User: The target is the flagellar biosynthesis regulatory protein FlaF from Hyphomicrobiales: MRSAAQAYKNVSRQTSSPRELEASLLLQAAARLQAVQENWDSDNGARAKLDDALLYNRKLWSVFVGDMADASHPMPRELRQNFLNIGLFVMNHTVTVMSNPQPERLGSLININREIAAGLLGRA

The starting nanobody is: QVQLQESGGGLVQPGGSLRLSCTASESNAFVFVMGWYRQISGKERELVARINIGDGRTDYSDSVKGRFTITRDNTKNTVYLQMNSLKRGDTAVYYCNAEALRRSRELDIWGQGTQVTVSS

Co-folded model of the target and the binder:
Amino acid sequence: MRSAAQAYKNVSRQTSSPRELEASLLLQAAARLQAVQENWDSDNGARAKLDDALLYNRKLWSVFVGDMADASHPMPRELRQNFLNIGLFVMNHTVTVMSNPQPERLGSLININREIAAGLLGRA
Amino acid sequence: QVQLQESGGGLVQPGGSLRLSCTASESNAFVFVMGWYRQISGKERELVARINIGDGRTDYSDSVKGRFTITRDNTKNTVYLQMNSLKRGDTAVYYCNAEALRRSRELDIWGQGTQVTVSS
Repeated sequence: MRSAAQAYKNVSRQTSSPRELEASLLLQAAARLQAVQENWDSDNGARAKLDDALLYNRKLWSVFVGDMADASHPMPRELRQNFLNIGLFVMNHTVTVMSNPQPERLGSLININREIAAGLLGRA
Repeated sequence: QVQLQESGGGLVQPGGSLRLSCTASESNAFVFVMGWYRQISGKERELVARINIGDGRTDYSDSVKGRFTITRDNTKNTVYLQMNSLKRGDTAVYYCNAEALRRSRELDIWGQGTQVTVSS
């Protein structure tokens, strides 16, 4: 029998599948990046917010890359390779943005996350 | 594997304050929610406070609102629970909890617990 604490948490999450969770995290990371993009000129702490949003997204993608690099992963090889290629771009582009911040450089990261999230949600 | 390191418990008089900390040690997991639960002797474990690591949104049980504050330090993978205006009824074992994504699986990780005792 689950504890009351576990039952509470299960009720809070009962409508989410692992794919829905992954998509929601990608969208949250994209939303954070978009907020930085939209508020680029208005905040004394803008660089710290940018770095935090980029590193959050990079960490999420490092977990995806680690998963897809495992040959025992059930996803077809072509799709795993596509994920790995996207992850490599995300890692490299994150470094580029941190080295030379410009708001338009966030667009590709935002779009990648939204496209992957849409794919995860449509695969039922 | 993700492990949680808790600290900050102890003995305090009513009205006093304590600060708990919990650090998630991990290598290949993405922690997205952290929180504190407590188990009062003779009762089931209950939520105290949760924080979304990404956006900082918090959720508190009614019994601690206004007295307890959960905060995060993403650079250290650490959350803190500041407990003010402590009452004898807050005496419990406090458990850190983390929810994480690893290899397309959701992990639900619990700390070992730290005792908080409010007594005069």

Where do they meet?

Reply: On a mostly helical face of FlaF, where Leu21, Leu25, Tyr56, Leu60 and Val63 offer nonpolar surface among charged residues such as Arg13, Glu22, Arg32, Lys59 and Asp67. All structures and binding changes here come from calculation, not experiment. Numbering runs sequentially along each chain, without an antibody scheme.

User: What happens with phenylalanine 30 to leucine, glutamate 99 to leucine and glutamate 106 to arginine?

Reply: A predicted gain makes this the current lead. In CDR1, Leu30 keeps phenylalanine's packing against target Tyr56, Lys59 and Leu60, but not Leu25 or Val63. The CDR3 edits remove salt bridges to target Lys9 and Arg13. The pose shifts, and framework Arg72 pairs with target Asp52. No single edit can be credited.

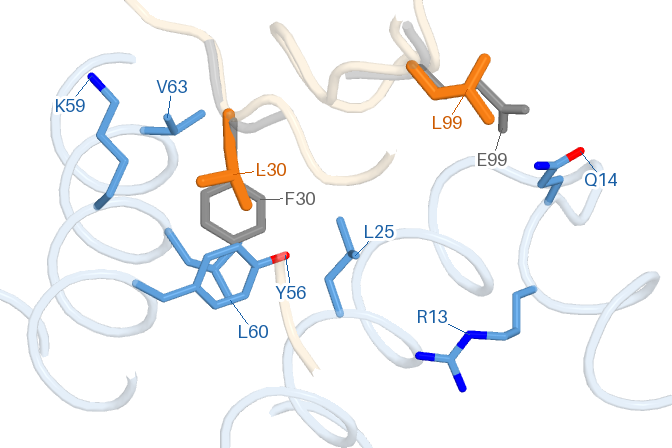
Phenylalanine 30 to leucine and glutamate 99 to leucine near target Arg13, Tyr56 and Leu60, with old side chains gray, new ones orange and target residues blue. In every panel, a dashed line is a polar contact in that particular model; the discussion ignores those that don't recur across predictions.

User: And glycine 54 to asparagine, in CDR2?

Reply: It is predicted to bind worse. Asn54 keeps glycine's backbone hydrogen bond to target Arg32, bonds to it further and packs against target Tyr56, so the contacts leave the loss unexplained.

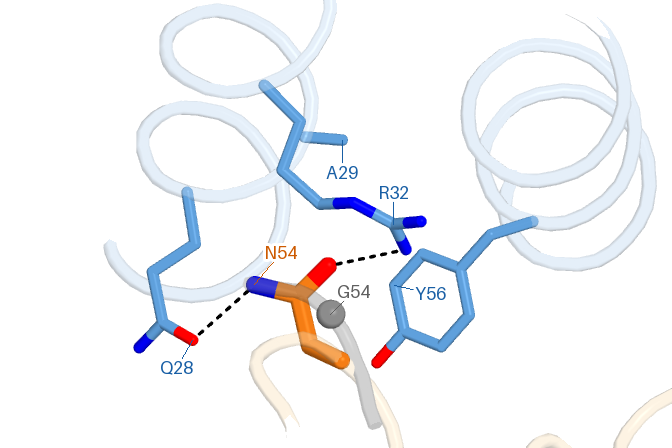
Glycine 54 to asparagine beside target Gln28, Arg32 and Tyr56.

User: Phenylalanine 32 to tyrosine, in CDR1?

Reply: The edit is predicted to be harmless, and the current lead stays. Either ring rests on target Leu21 and Leu25, apparently leaving room for a hydroxyl.

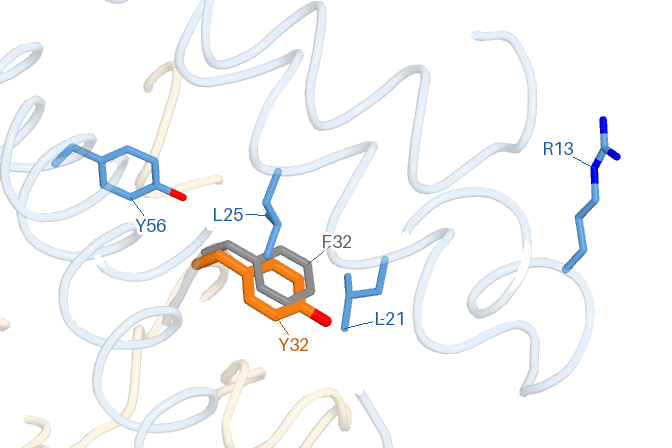
Phenylalanine 32 to tyrosine beside target Leu21 and Leu25.

User: What about alanine 29 to tyrosine, leucine 30 to isoleucine and serine 104 to isoleucine?

Reply: That is a large predicted loss, with no reliable placement of the nanobody. Ala29 only grazes target Lys59 and Val63, so a ring may crowd them. Isoleucine also reshapes position 30 and cannot make Ser104's side-chain hydrogen bond to target Glu22.

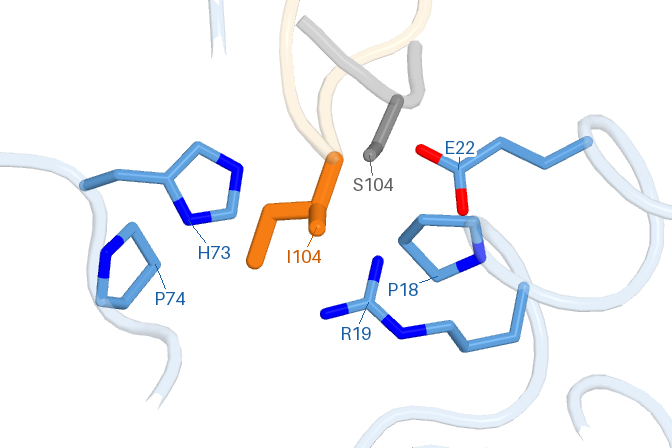
Serine 104 to isoleucine near target Pro18, Arg19 and Glu22.

User: Alanine 29 to isoleucine, leucine 30 to valine and phenylalanine 32 to asparagine?

Reply: The calculation strongly disfavors these and settles on no clear complex. Valine shortens the reach toward target Leu60, and asparagine replaces the ring on target Leu21 and Leu25 with a polar group. Both plausibly weaken nonpolar packing.

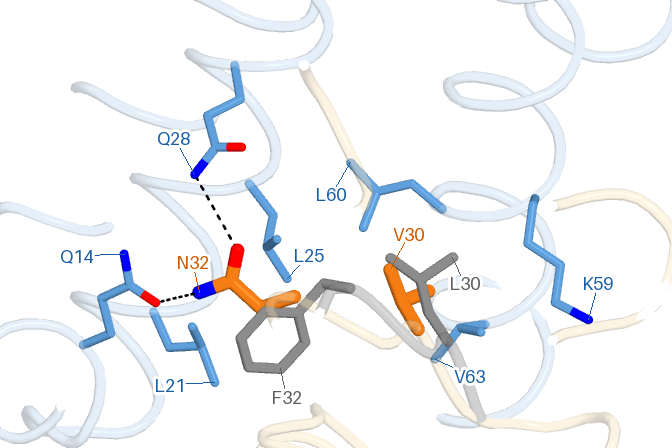
Leucine 30 to valine and phenylalanine 32 to asparagine near target Leu21, Leu25 and Leu60.

User: How does arginine 102 to leucine fare, in CDR3?

Reply: It is predicted to be helpful and joins the current lead. Arginine has no stable partner, whereas leucine brushes target Val63. Binder Ser27 regains a backbone hydrogen bond to target Lys59, and binder Ser104 bonds to target Asp67, so the benefit may lie in how the loops settle.

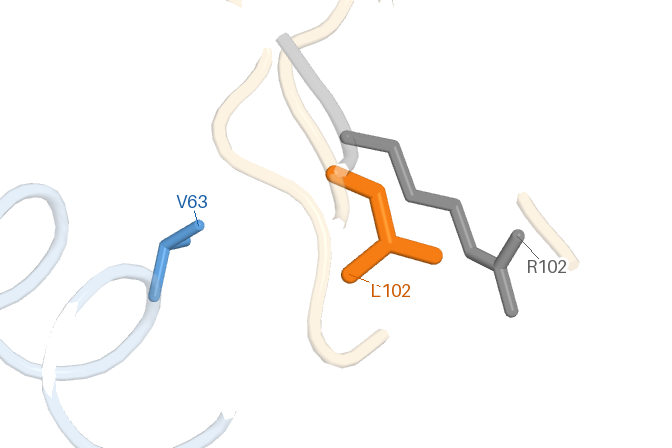
Arginine 102 to leucine beside target Val63.

User: And phenylalanine 32 to tyrosine on this lead?

Reply: Predicted binding is essentially unchanged, and the edit is not kept. Tyrosine covers target Leu21 and Leu25 as phenylalanine does.

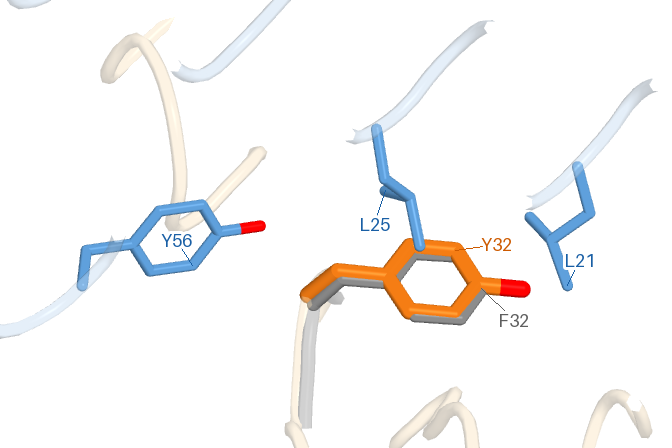
Phenylalanine 32 to tyrosine near target Leu21, Leu25 and Tyr56.

User: Glycine 54 to asparagine on this lead?

Reply: Here it is predicted to be harmless, and the lead stands. Glycine only skims target Arg32 and Tyr56, while asparagine packs against both and bonds to target Gln28's backbone. Binder Ile53 loses its backbone bond to target Arg32, perhaps offsetting that.

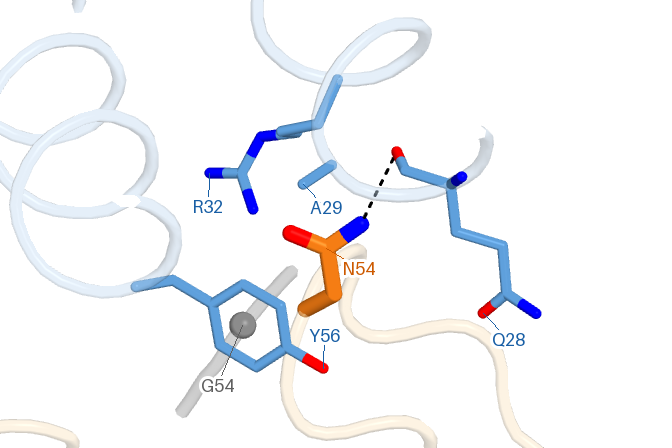
Glycine 54 to asparagine near target Gln28, Ala29, Arg32 and Tyr56.

User: Suppose phenylalanine 32 to tyrosine and glycine 54 to asparagine come with arginine 106 to alanine?

Reply: The variant is predicted to bind far worse. Tyr32 and Asn54 keep their contacts, and alanine grazes target Leu21 just as arginine does. Suspicion falls on losing Arg106, since the others are separately harmless on this lead, but the contacts show no cause.

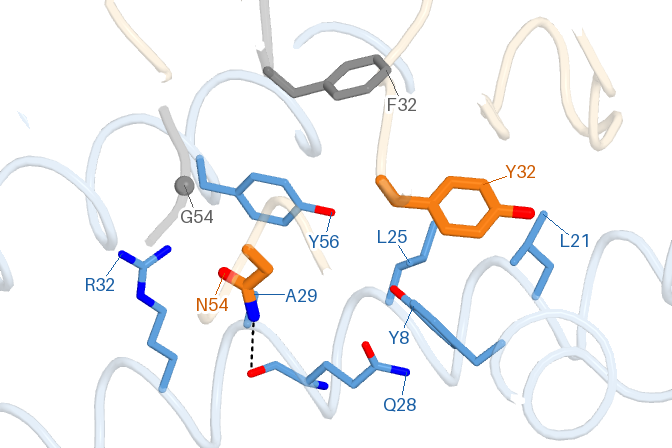
Glycine 54 to asparagine and phenylalanine 32 to tyrosine near target Leu25, Gln28 and Arg32.

User: Asparagine 28 to lysine, glycine 54 to asparagine and arginine 106 to alanine?

Reply: A large predicted loss follows, with no dependable binding position. Binder Asn28 lies only lightly against target Lys59 and Val63. The shared alanine edit again suggests that Arg106 matters, without isolating it.

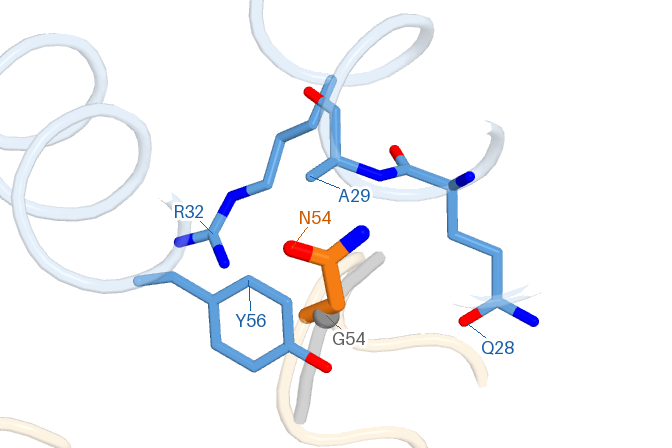
Glycine 54 to asparagine near target Gln28 and Arg32, overlaid on the earlier design's pose.

User: Leucine 30 to phenylalanine, leucine 101 to valine and serine 104 to glycine?

Reply: These are strongly disfavored by the calculation, which leaves the complex uncertain. In CDR3, Leu101 spans target Leu21, Glu22, Leu25 and Val63, and valine may fall short. Glycine also removes the hydroxyl of Ser104, which bonds to target Glu22 and Asp67.

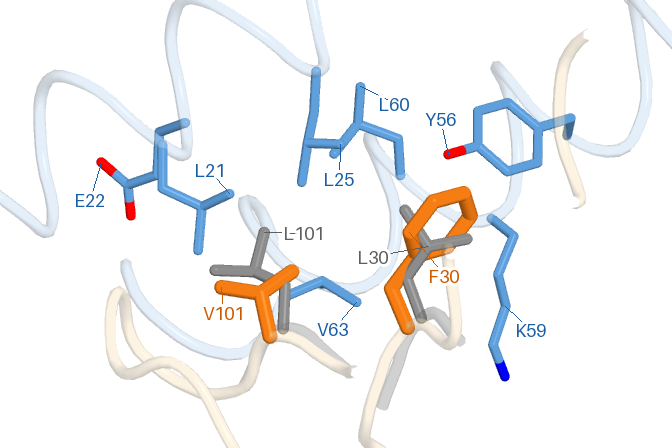
Leucine 30 to phenylalanine and leucine 101 to valine near target Leu21, Leu25 and Val63, overlaid on the earlier design's pose.

User: Leucine 30 to valine, asparagine 52 to histidine and glycine 54 to methionine?

Reply: Together they are predicted to be very harmful, and no convincing arrangement emerges. Binder Asn52 hydrogen-bonds to target Gln28, a geometry histidine may not match. Shorter Val30 or bulkier Met54 could also be responsible.

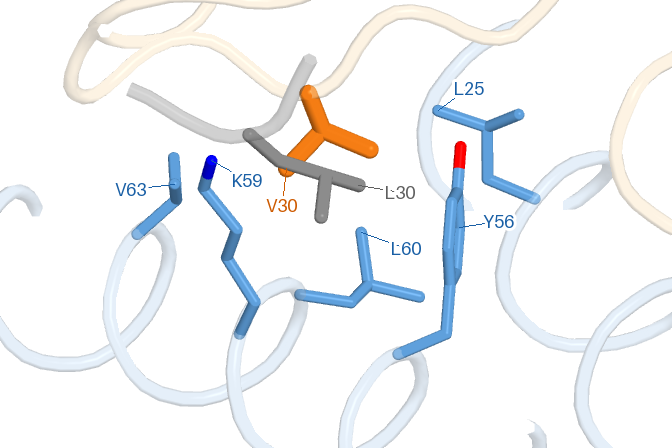
Leucine 30 to valine near target Tyr56, Lys59 and Leu60.

User: Serine 27 to isoleucine, asparagine 52 to phenylalanine and leucine 102 to tyrosine?

Reply: Predicted binding is far worse. None of the new residues holds a lasting contact: the hydrogen bonds to target Lys59 and Gln28 go, along with the light touch on Val63. Larger, greasier side chains seem a poor trade for those bonds.

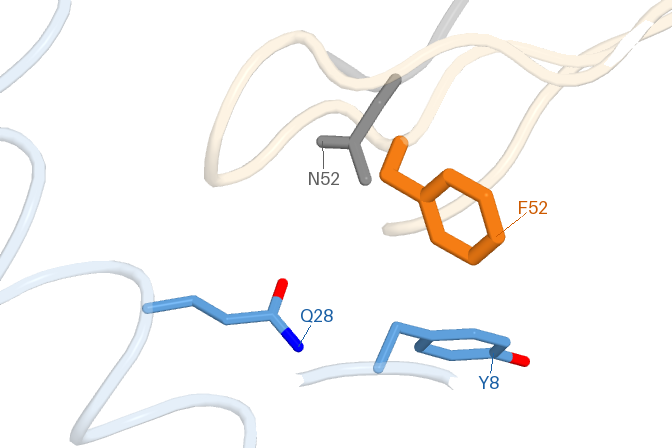
Asparagine 52 to phenylalanine near target Tyr8 and Gln28.

User: Leucine 30 to phenylalanine, threonine 58 to alanine and leucine 102 to glycine?

Reply: This is a predicted loss. Phe30 adds packing on target Leu25 and Val63, but Gly102 leaves Val63, and binder Ile53 and Arg72 lose their holds on target Arg32, Tyr56 and Asp52. Position 58 has no steady contact either way. The larger ring may displace neighboring loops, though it is not tested alone.

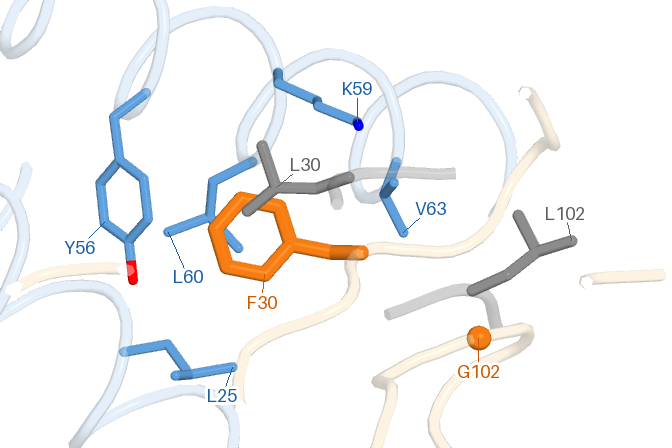
Leucine 30 to phenylalanine and leucine 102 to glycine near target Leu25, Tyr56 and Val63.

User: Leucine 30 to arginine, phenylalanine 32 to tryptophan and leucine 101 to valine?

Reply: The calculation strongly disfavors them and cannot place the binder with confidence. All three positions normally pack on the nonpolar patch. Arginine brings positive charge near target Lys59, tryptophan adds bulk and valine loses reach, any of which could spoil the fit.

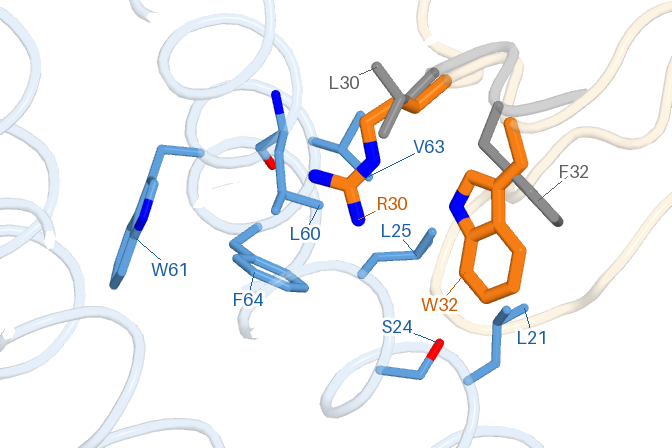
Leucine 30 to arginine and phenylalanine 32 to tryptophan near target Leu21, Leu25 and Leu60, overlaid on the earlier design's pose.

User: Asparagine 28 to lysine, phenylalanine 32 to tyrosine and glycine 54 to asparagine?

Reply: This variant is predicted to bind better and becomes the current lead. Lys28 still only grazes target Lys59 and Val63, and Tyr32 keeps the ring's packing. Asn54 bonds to target Gln28 and Arg32 and packs against Tyr56, while binder Arg103 and Ser104 make backbone bonds to target Asp67. The gain belongs to the combination.

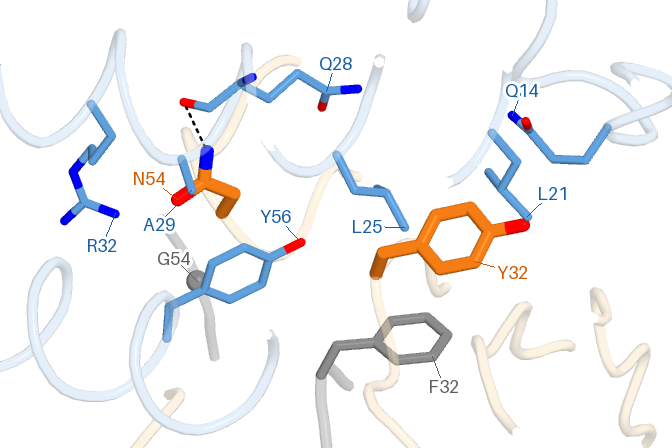
Glycine 54 to asparagine and phenylalanine 32 to tyrosine near target Leu21, Leu25, Arg32 and Tyr56.

User: Asparagine 54 to glycine, arginine 106 to glutamine and aspartate 108 to asparagine?

Reply: They are predicted to be harmful. Gly54 retains only the backbone bond to target Arg32, position 106 stops packing on target Gln14, and neutral Asn108 loses the salt bridge to target Arg13. Each could contribute.

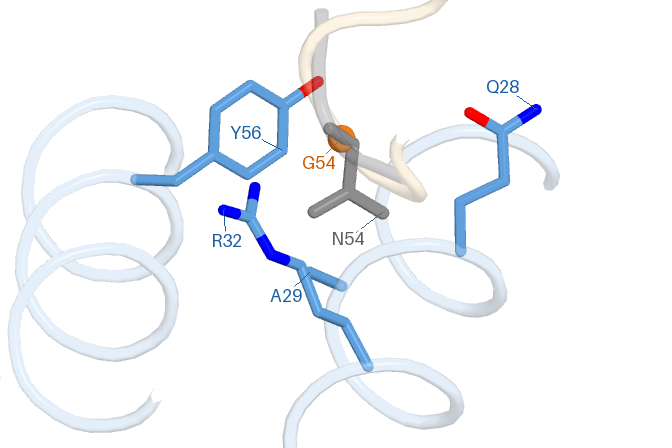
Asparagine 54 to glycine beside target Gln28, Arg32 and Tyr56.

User: Tyrosine 32 to glutamate, arginine 106 to histidine and aspartate 108 to asparagine?

Reply: The predicted loss is large, and no trustworthy complex results. Glutamate would put a charge against target Leu21 and Leu25, probably a costly move, while the other edits remove the side chains that meet target Gln14 and Arg13.

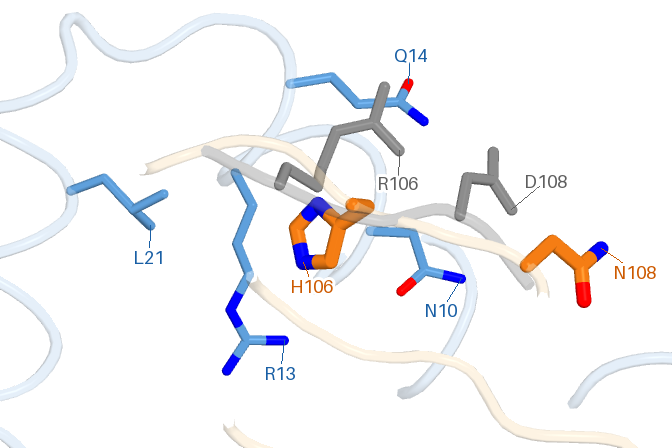
Arginine 106 to histidine and aspartate 108 to asparagine near target Arg13 and Gln14.

User: Which design comes out best?

Reply: The one carrying Lys28, Leu30, Tyr32, Asn54, Leu99, Leu102 and Arg106. It is predicted to bind far better than the start, with a confidently modelled interface: QVQLQESGGGLVQPGGSLRLSCTASESKALVYVMGWYRQISGKERELVARININDGRTDYSDSVKGRFTITRDNTKNTVYLQMNSLKRGDTAVYYCNALALLRSRRLDIWGQGTQVTVSS

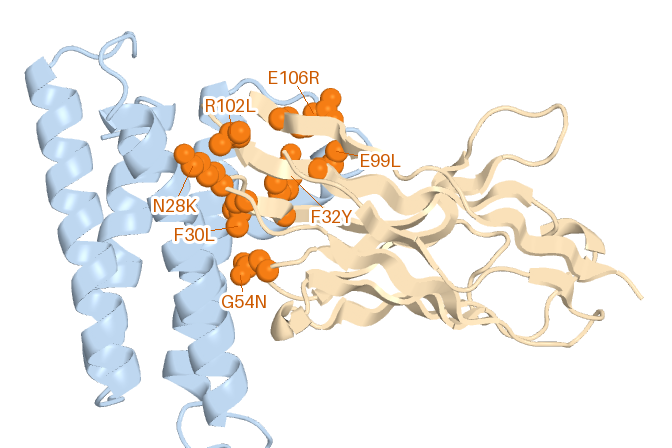
The final complex, with the target pale blue, the binder pale orange and side chains that differ from the start as orange spheres.

User: What does this target want from a binder?

Reply: The predictions favor a nonpolar center: binder Leu30 against target Tyr56, Lys59 and Leu60, phenylalanine or tyrosine at 32 over target Leu21 and Leu25, and Leu101 reaching across to target Val63. At nearby position 102, they prefer leucine to arginine.

Around that center, they favor polar partners: binder Ser27, Asn52 and Ser104 for target Lys59, Gln28 and Glu22, and salt bridges from binder Arg72 and Asp108 to target Asp52 and Arg13. Binder Asn54 appears in a gain only in combination, and Arg106 seems worth keeping despite its modest contacts.

They disfavor variants that shorten or charge the central side chains, add bulk at binder position 29, or swap hydrogen-bonding residues for large nonpolar ones. Those warnings rest on grouped edits, so the blame for any single position remains an inference.